# Side-chain swaps in a minibinder against a Burkholderiales immunity protein

The target was an Immunity protein 40 domain-containing protein from Burkholderiales.

Target sequence: MSISKVLELYARSGRSLIDNGLNEAALPIAVAETALELFAQQRWRVLGGDVYHLTEDGRFESTYEDWFYEGDDVDASITVARDFIRSLNGRTGYVVFVVAEK

Starting binder sequence: SARERAERLRREAAEVLGISVEEVRRLVEEYEGQPRPRKSAEYRRRLEEEGFSEEEEEDFEIINAILFLAVLLLGPR

The predicted pose of the binder on its target:
């Protein structure tokens, strides 16, 4: 399975945190579950993530909401991440995923 | 192996990003030295403590770097 769909989603929907001094990409919460489905197709474990808020000034600020998955099962990691994303209750916001190939 | 997976990821990323495999490698190395979110740094420390090889650490670094590069190179400003 090619990684093109994952990279295209990030290209289309992602926001860079480089202005915050971080080499990280954030996705809107609204597309986070789509990303999880693509990670699962790649058999990538989702190790955790961090939530950011975009201020009216256009700056990213950490909300300090995060989660961490320590197991070794791809599908369990996706379920944990999905439950976390859904707990955010449709808020406007962004998530930085940390992923690994098993 | 982790080396084979890393090479595959570089080739696939190069194809999507429209640049050479060597340029992917250069960009990954260029961007690895900047600060990372707390979770990413915490996970890397755990990989080191659990004895993961340098190749396994490289594989992890490439995956997260190419997600960033997709935004940086192909995304809106």
């Amino acid at each position: 399975m090619s990684i093109s769909k994952v990279l295209e989603l990030y290209a289309r929907s992602g926001r860079s945190l480089i202005d915050n001094g971080l080499n990280e990409a954030a996705l809107p919460i609204a597309v986070a579950e789509t990303a999880l489905e693509l990670f699962a197709q790649q058999r990538w474990r989702v190790l955790g993530g961090d939530v950011y808020h975009l201020t009216e000034d256009g700056r990213f600020e950490s909300t300090y909401e995060d989660w961490f998955y320590e197991g070794d099962d791809v599908d369990a990691s996706i379920t944990v991440a999905r439950d976390f994303i859904r707990s955010l209750n449709g808020r406007t916001g962004y998530v930085v995923f940390v992923v690994a190939e098993k | 192996s982790a080396r084979e997976r890393a090479e595959r990821l570089r080739r696939e990323a190069a194809e999507v990003l429209g640049i050479s495999v060597e340029e992917v490698r250069r960009l990954v190395e260029e961007y690895e030295g900047q600060p990372r979110p707390r979770k990413s740094a915490e996970y890397r420390r755990r990989l080191e403590e659990e004895g993961f090889s340098e190749e396994e650490e490289e594989d992890f670094e490439i995956i997260n770097a190419i997600l960033f590069l997709a935004v940086l190179l192909l995304g809106p400003r």

All structures, and all gains, losses and neutral effects on binding, were computed rather than measured.

## p.Ala13Lys/p.Arg46Val/p.Phe60Ala

In the starting binder, Ala13 (helix 1) grazed target Ile3 and Leu7, Arg46 (helix 3) met target Phe68 and paired with Glu70, and Phe60 (helix 4) rested on target Leu47 and Val98. Together, these swaps were predicted to cause a large loss in affinity. The mutant could not be placed reliably on the target, so no single swap could be blamed. The starting design remained the current lead.

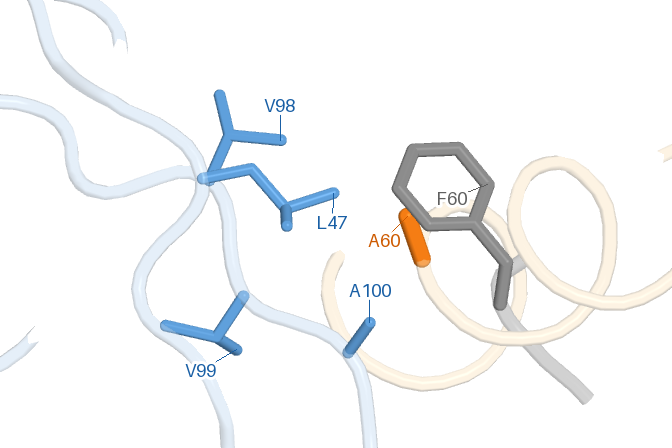
The p.Phe60Ala swap, with the old side chain in gray, the new one in orange and target Leu47, Val98, Val99 and Ala100 in blue. In every panel, a dashed line is a polar contact in that particular model; the text goes by what most predictions agree on, which may be fewer bonds.

## p.Ser40Arg/p.Tyr43Leu/p.Arg77Gln

On binder helix 3, Ser40 lightly touched target Glu24 and Val98, and Tyr43 lay against target Leu47 and Phe68; the binder's terminal Arg77 had no lasting contact. The mutant was modelled as a far better binder and became the current lead.

Arg40 formed a salt bridge with target Glu24 and hydrogen-bonded to the Asn23 backbone. Leu43 kept the tyrosine's partners and added target Val98, while Gln77 stayed unengaged. Binder Lys39 gained a bond to the target Trp67 backbone. Charge pairing and a compact hydrophobic side chain may have seated helix 3 better, but their contributions were not separated.

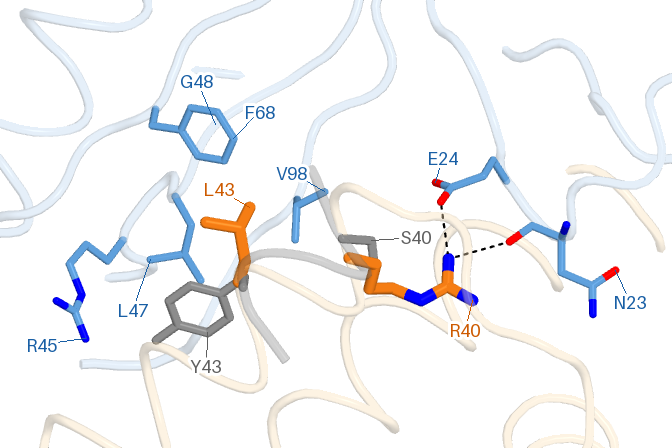
The p.Ser40Arg/p.Tyr43Leu swaps beside target Asn23, Glu24, Leu47, Phe68 and Val98.

## p.Asn64Ser

Binder Asn64, on helix 4, touched target Val98 and hydrogen-bonded to the Val99 backbone. With serine there, predicted affinity fell, and the swap was dropped. Ser64 held no stable contact, and binder Lys39 and Arg40 lost their bonds to the target backbone. Serine was probably too short to reach the target strand.

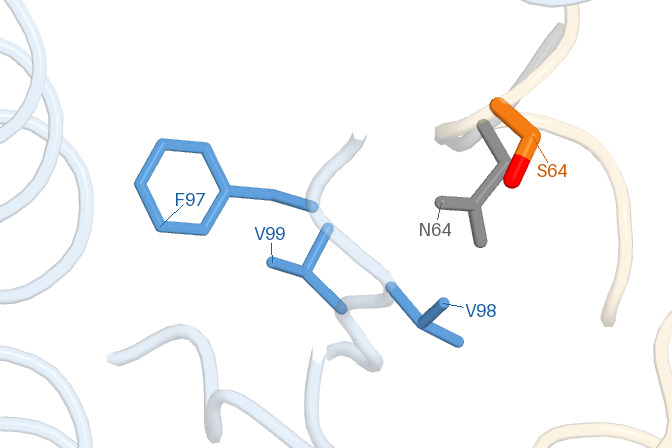
The p.Asn64Ser swap facing target Phe97, Val98 and Val99.

## p.Leu47Gln

Binder Leu47, on helix 3, sat against the target's own Leu47. When glutamine was introduced, the computed verdict was impaired binding, and leucine was retained. Gln47 found no steady partner, and binder Lys39 lost its salt bridge to target Asp66. A polar amide likely suited this hydrophobic spot poorly.

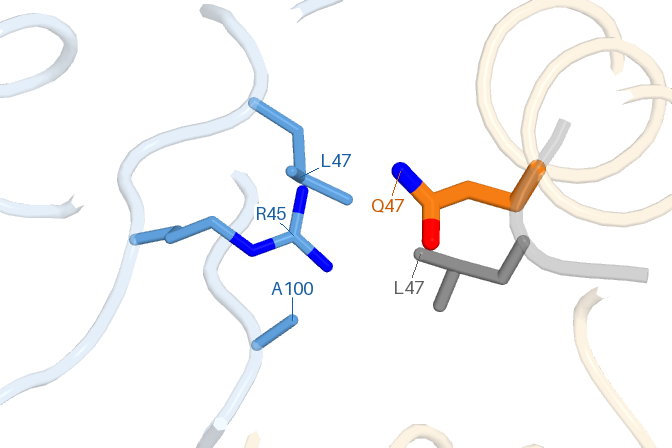
The p.Leu47Gln swap near target Arg45, Leu47 and Ala100.

## p.Asn64His

Histidine replaced binder Asn64, which contacted target Val98 and bonded to the Val99 backbone. Predicted recognition of the target improved, and this mutant became the current lead. His64 preserved both interactions and also packed against target Val99, while binder Leu47 reached target Ala100, although some contacts elsewhere lapsed. The ring plausibly covered more of the strand while still supplying a hydrogen bond.

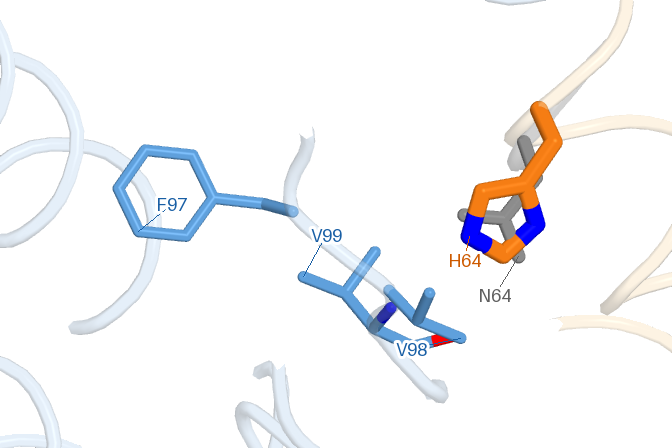
The p.Asn64His swap alongside target Phe97, Val98 and Val99.

## p.Glu50Lys/p.Leu67Tyr/p.Phe68Trp

Binder Glu50 (helix 3) formed a salt bridge with target Arg45. On helix 4, binder Leu67 touched target Tyr10, and binder Phe68 touched target Ile18, Asn23 and Glu24. The prediction for the triple mutant was a large loss in affinity, and it was discarded.

Lys50 bonded instead to the target Glu70 backbone. Tyr67 added target Val6, Trp44 and Val99, and Trp68 added a hydrogen bond to target Ser16. These gains may have been outweighed by the charge reversal or by crowding from the larger rings.

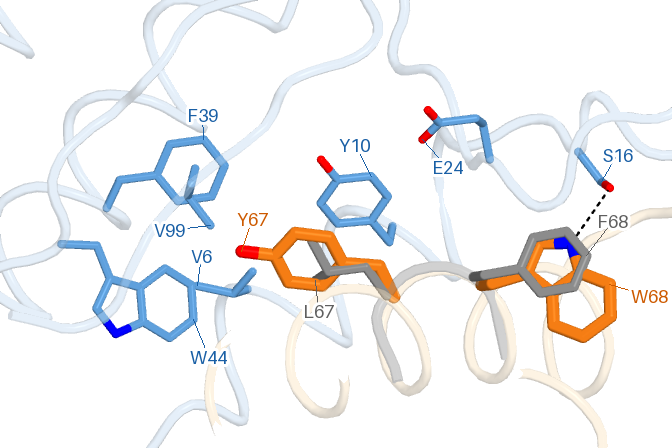
The p.Leu67Tyr/p.Phe68Trp swaps among target Val6, Tyr10, Ser16, Glu24, Trp44 and Val99.

## p.Phe52Tyr

Phe52, in a binder loop, leaned on target Lys102. Modelled binding was essentially unchanged by tyrosine, and the current lead stood. Tyr52 hydrogen-bonded to target Arg45 and the Glu101 backbone in place of the Lys102 contact, apparently an even trade.

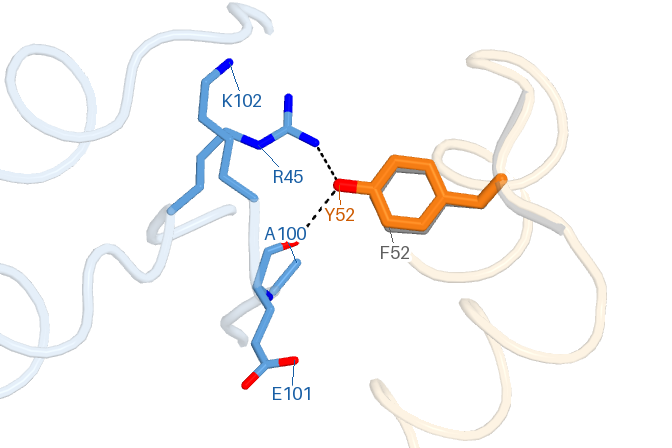
The p.Phe52Tyr swap with target Arg45, Ala100, Glu101 and Lys102.

## p.Pro37Lys/p.Lys39Trp/p.Glu42Leu

Binder loop residue Pro37 touched target Glu24. On helix 3, Lys39 formed salt bridges with target Asp50 and Asp66 and bonded to the Trp67 backbone, while Glu42 met target Phe68. With all three swapped, predicted affinity fell sharply, and none was kept.

Lys37 shifted to target Leu22, Leu42 stayed on target Phe68, and Trp39 touched only target Val98. Binder Leu43 and Leu47 both left target Leu47. Removing the positive charge from the acidic patch may have unseated helix 3, though that swap was not tested alone.

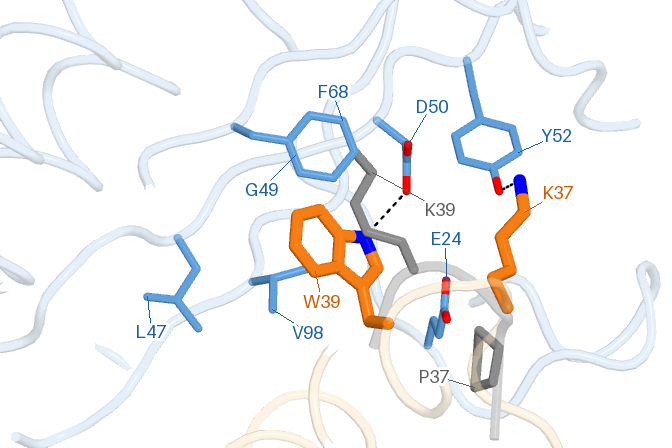
The p.Pro37Lys/p.Lys39Trp swaps near target Glu24, Asp50, Phe68 and Val98.

## p.Leu47Ile/p.His64Ser/p.Ala70Ile

Binder Leu47 contacted target Leu47 and Ala100, His64 engaged target Val98 and Val99, and Ala70 (helix 4) touched target Leu7. The computed verdict on the combination was severe impairment, leaving the current lead in place. Ile70 extended to target Tyr10 and Ala11, but Ile47 disengaged and Ser64 only brushed target Glu24. Losses along the target strands probably outweighed the added helix packing.

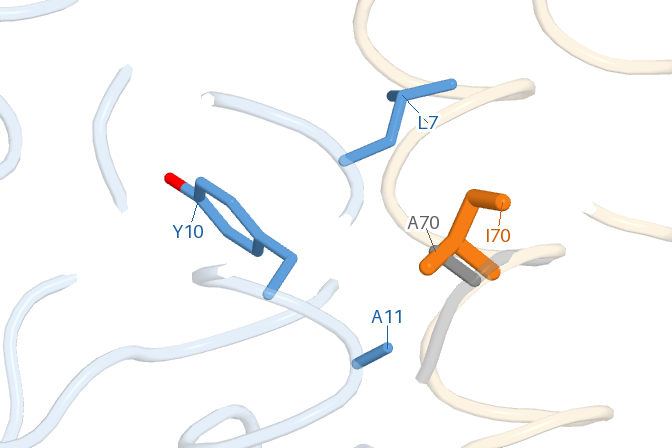
The p.Ala70Ile swap against target Leu7, Tyr10 and Ala11.

## p.Tyr31His

Tyr31, on binder helix 2, rested on target Asn23. Predicted recognition by the histidine mutant roughly equalled that of the current lead, which was retained. His31 hydrogen-bonded to both the side chain and backbone of Asn23, while binder Gln34 lost contact with it. The new bonds may have done little more than replace bonds to water.

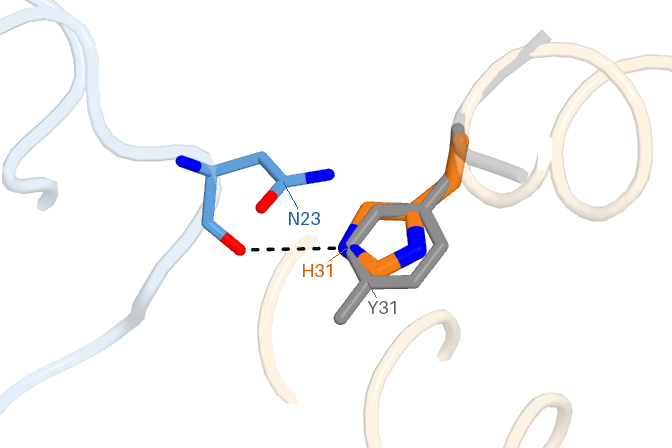
The p.Tyr31His swap next to target Asn23.

## p.Tyr31Phe

This swap removed the hydroxyl from binder Tyr31, beside target Asn23. The prediction suggested no real difference in affinity, and tyrosine stayed. Phe31 still lay against Asn23, suggesting that the ring sufficed for this contact.

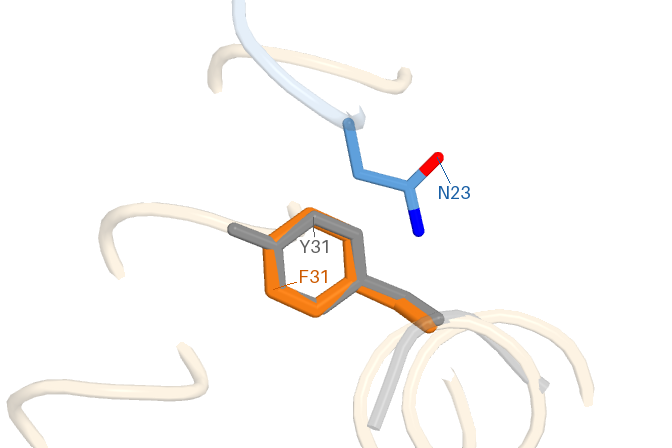
The p.Tyr31Phe swap with target Asn23.

## p.Leu47Tyr

Tyrosine replaced binder Leu47, which nestled against target Leu47 and Ala100. The mutant was modelled as a far worse binder and was set aside. Tyr47 gave up that packing for a hydrogen bond to target Arg45, which lost its salt bridge with binder Glu50. Glutamine and isoleucine had also lost the packing, so the site appeared to need leucine's shape as well as its hydrophobicity.

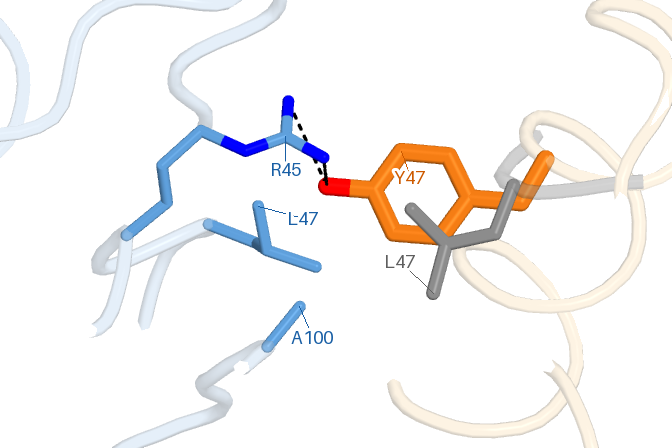
The p.Leu47Tyr swap beside target Arg45, Leu47 and Ala100.

## p.Glu12Asp

Glu12, on binder helix 1, touched target Ser2 and Ile3 and hydrogen-bonded to the Ile3 backbone. With aspartate, predicted affinity stayed about where it was, and the swap was not adopted. Asp12 made the same contacts, so either carboxylate seemed able to reach the start of the target helix.

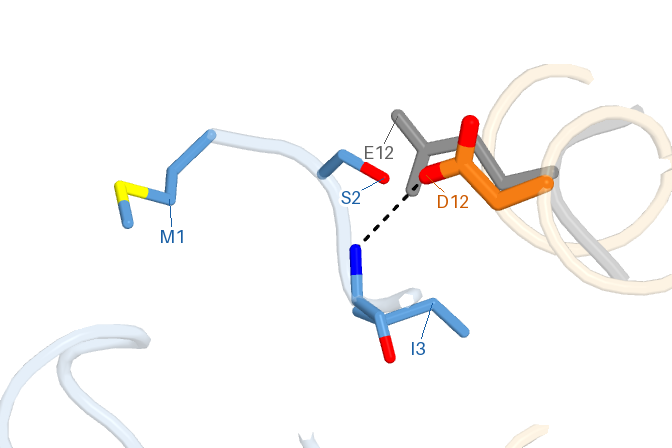
The p.Glu12Asp swap near target Met1, Ser2 and Ile3.

## p.Glu50Ala

Binder Glu50 was paired with target Arg45. When alanine was introduced, binding was computed to weaken, so glutamate was kept. Ala50 made no persistent contact. The missing salt bridge was the likely cause, and a new one between binder Arg46 and target Glu70 did not appear to compensate.

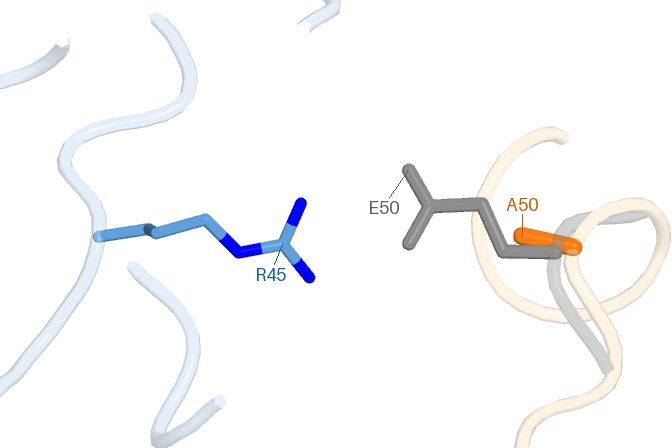
The p.Glu50Ala swap opposite target Arg45.

## p.Ala13Ile

Binder Ala13 made only glancing contact with target Leu7. In the isoleucine mutant, predicted recognition was far poorer than in the current lead, which stood. Ile13 packed against Leu7 and no contacts were lost, so the contacts did not explain the result. The branched side chain may have been too bulky for the space.

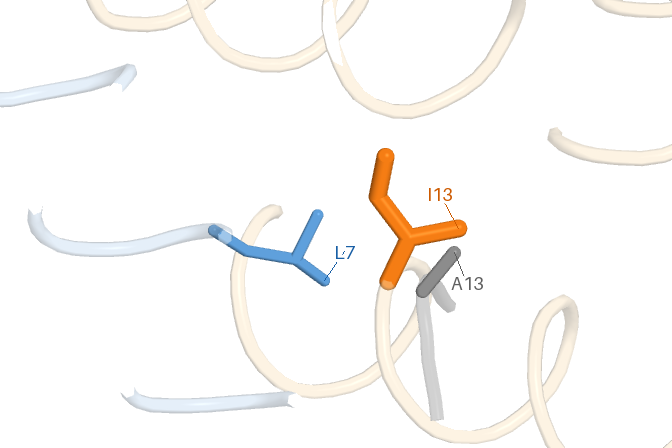
The p.Ala13Ile swap beside target Leu7.

## p.Ala13Val/p.Ile66Ala/p.Ala70Ile

All three binder residues bordered target Leu7: Ala13 loosely, and Ile66 and Ala70 more closely from helix 4. The prediction pointed to a loss in affinity, and the mutant was dropped. Val13 and Ala66 only skimmed Leu7, while Ile70 added target Tyr10 and Ala11 and binder Leu74 lost Ala11. Redistributing bulk around Leu7 may have spoiled the fit, with no single swap shown to be responsible.

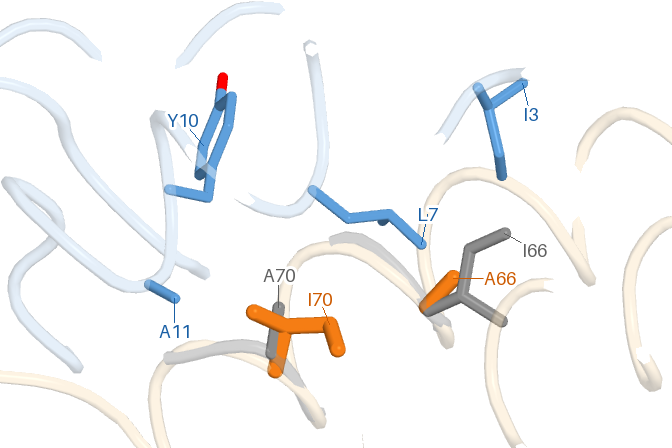
The p.Ile66Ala/p.Ala70Ile swaps along target Ile3, Leu7, Tyr10 and Ala11.

## p.Arg5Met

In the current lead, Arg5 on helix 1 scarcely reached target Glu101. Methionine brought no appreciable change in modelled binding and was not carried forward. Met5 was just as loosely engaged, suggesting that this position contributed little.

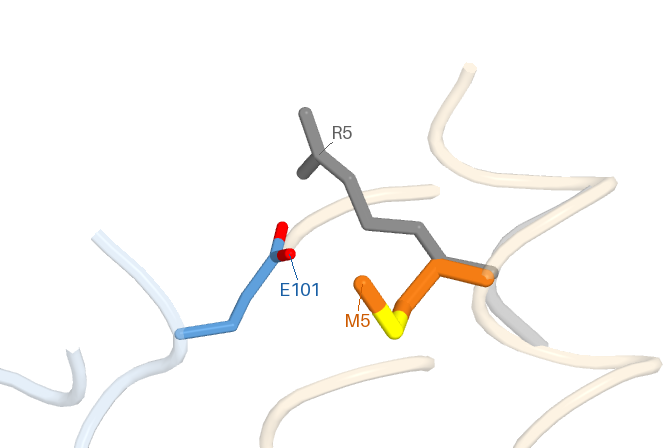
The p.Arg5Met swap near target Glu101.

## p.Ile66Phe

Binder Ile66 lay against target Leu7. With phenylalanine, predicted affinity fell, and isoleucine was retained. Phe66 still met Leu7, but binder Leu47 lost target Ala100 and binder Arg46 rearranged its contacts. The larger ring may have shifted the binder, although the local contacts gave no clear cause.

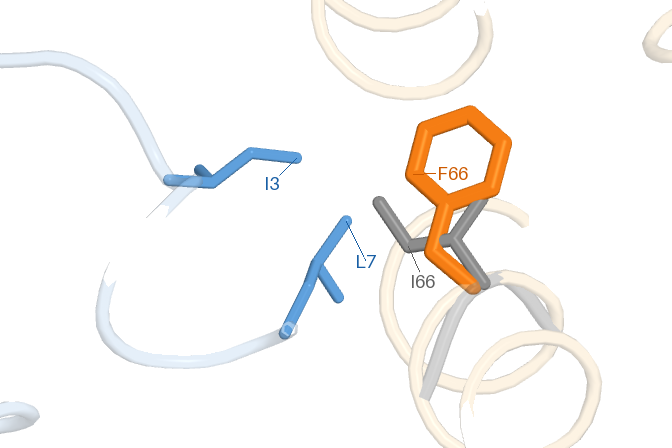
The p.Ile66Phe swap facing target Ile3 and Leu7.

## p.Gln34His/p.Lys39Leu/p.Ile63Val

Binder Gln34, in a loop, touched target Asn23; Lys39 paired with target Asp50 and Asp66; and Ile63 (helix 4) met target Trp44 and Glu101. The computed verdict was impaired binding, and the swaps were not kept.

His34 maintained the Asn23 contact, and Val63 retained only Trp44. Leu39 lay against target Gly49, Asp50 and Phe68 without the lysine's salt bridges or backbone bond. As in the mutant containing Trp39, the lost charge was a plausible but unisolated cause.

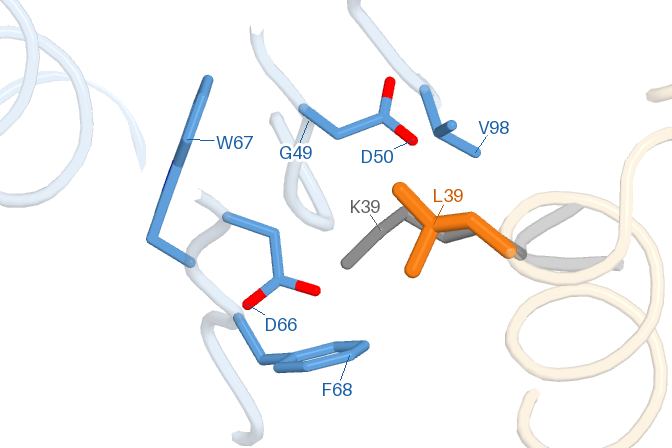
The p.Lys39Leu swap among target Gly49, Asp50, Asp66, Trp67, Phe68 and Val98.

## The p.Ser40Arg/p.Tyr43Leu/p.Asn64His/p.Arg77Gln design

The best design overall carried these four swaps and was predicted to bind far better than the starting binder.

Final sequence: SARERAERLRREAAEVLGISVEEVRRLVEEYEGQPRPRKRAELRRRLEEEGFSEEEEEDFEIIHAILFLAVLLLGPQ

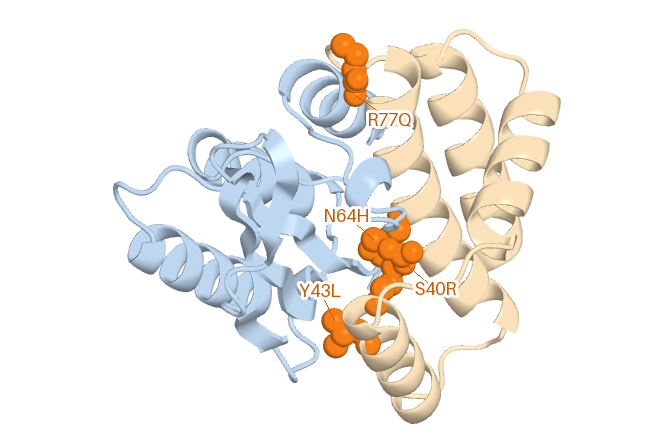
The final complex, with the target in pale blue, the binder in pale orange and side chains that differ from the start as orange spheres.

## What the target wants from a binder

Along the target strands, the predictions favored leucine at binder position 47 against target Leu47 and Ala100, an acid at 50 opposite target Arg45, and histidine at 64, combining packing with a bond to the target Val99 backbone. Evidence from combined swaps also supported binder Lys39 at target Asp50 and Asp66, hydrophobic Leu43 and Phe60 around target Val98, and Arg40, although its contacts did not persist in the final model.

Around target Leu7, the predictions favored keeping binder Ala13 small and Ile66 aliphatic, and neither mutant that enlarged Ala70 fared well. Binder positions 5, 12, 31 and 52 tolerated the swaps tried.

The changes to avoid, by these predictions, were added bulk at binder positions 13 and 66, polar or aromatic residues at 47, a short side chain at 64, and loss of the charge at 50 or, less certainly, 39. Extra contacts alone were no assurance of better predicted binding.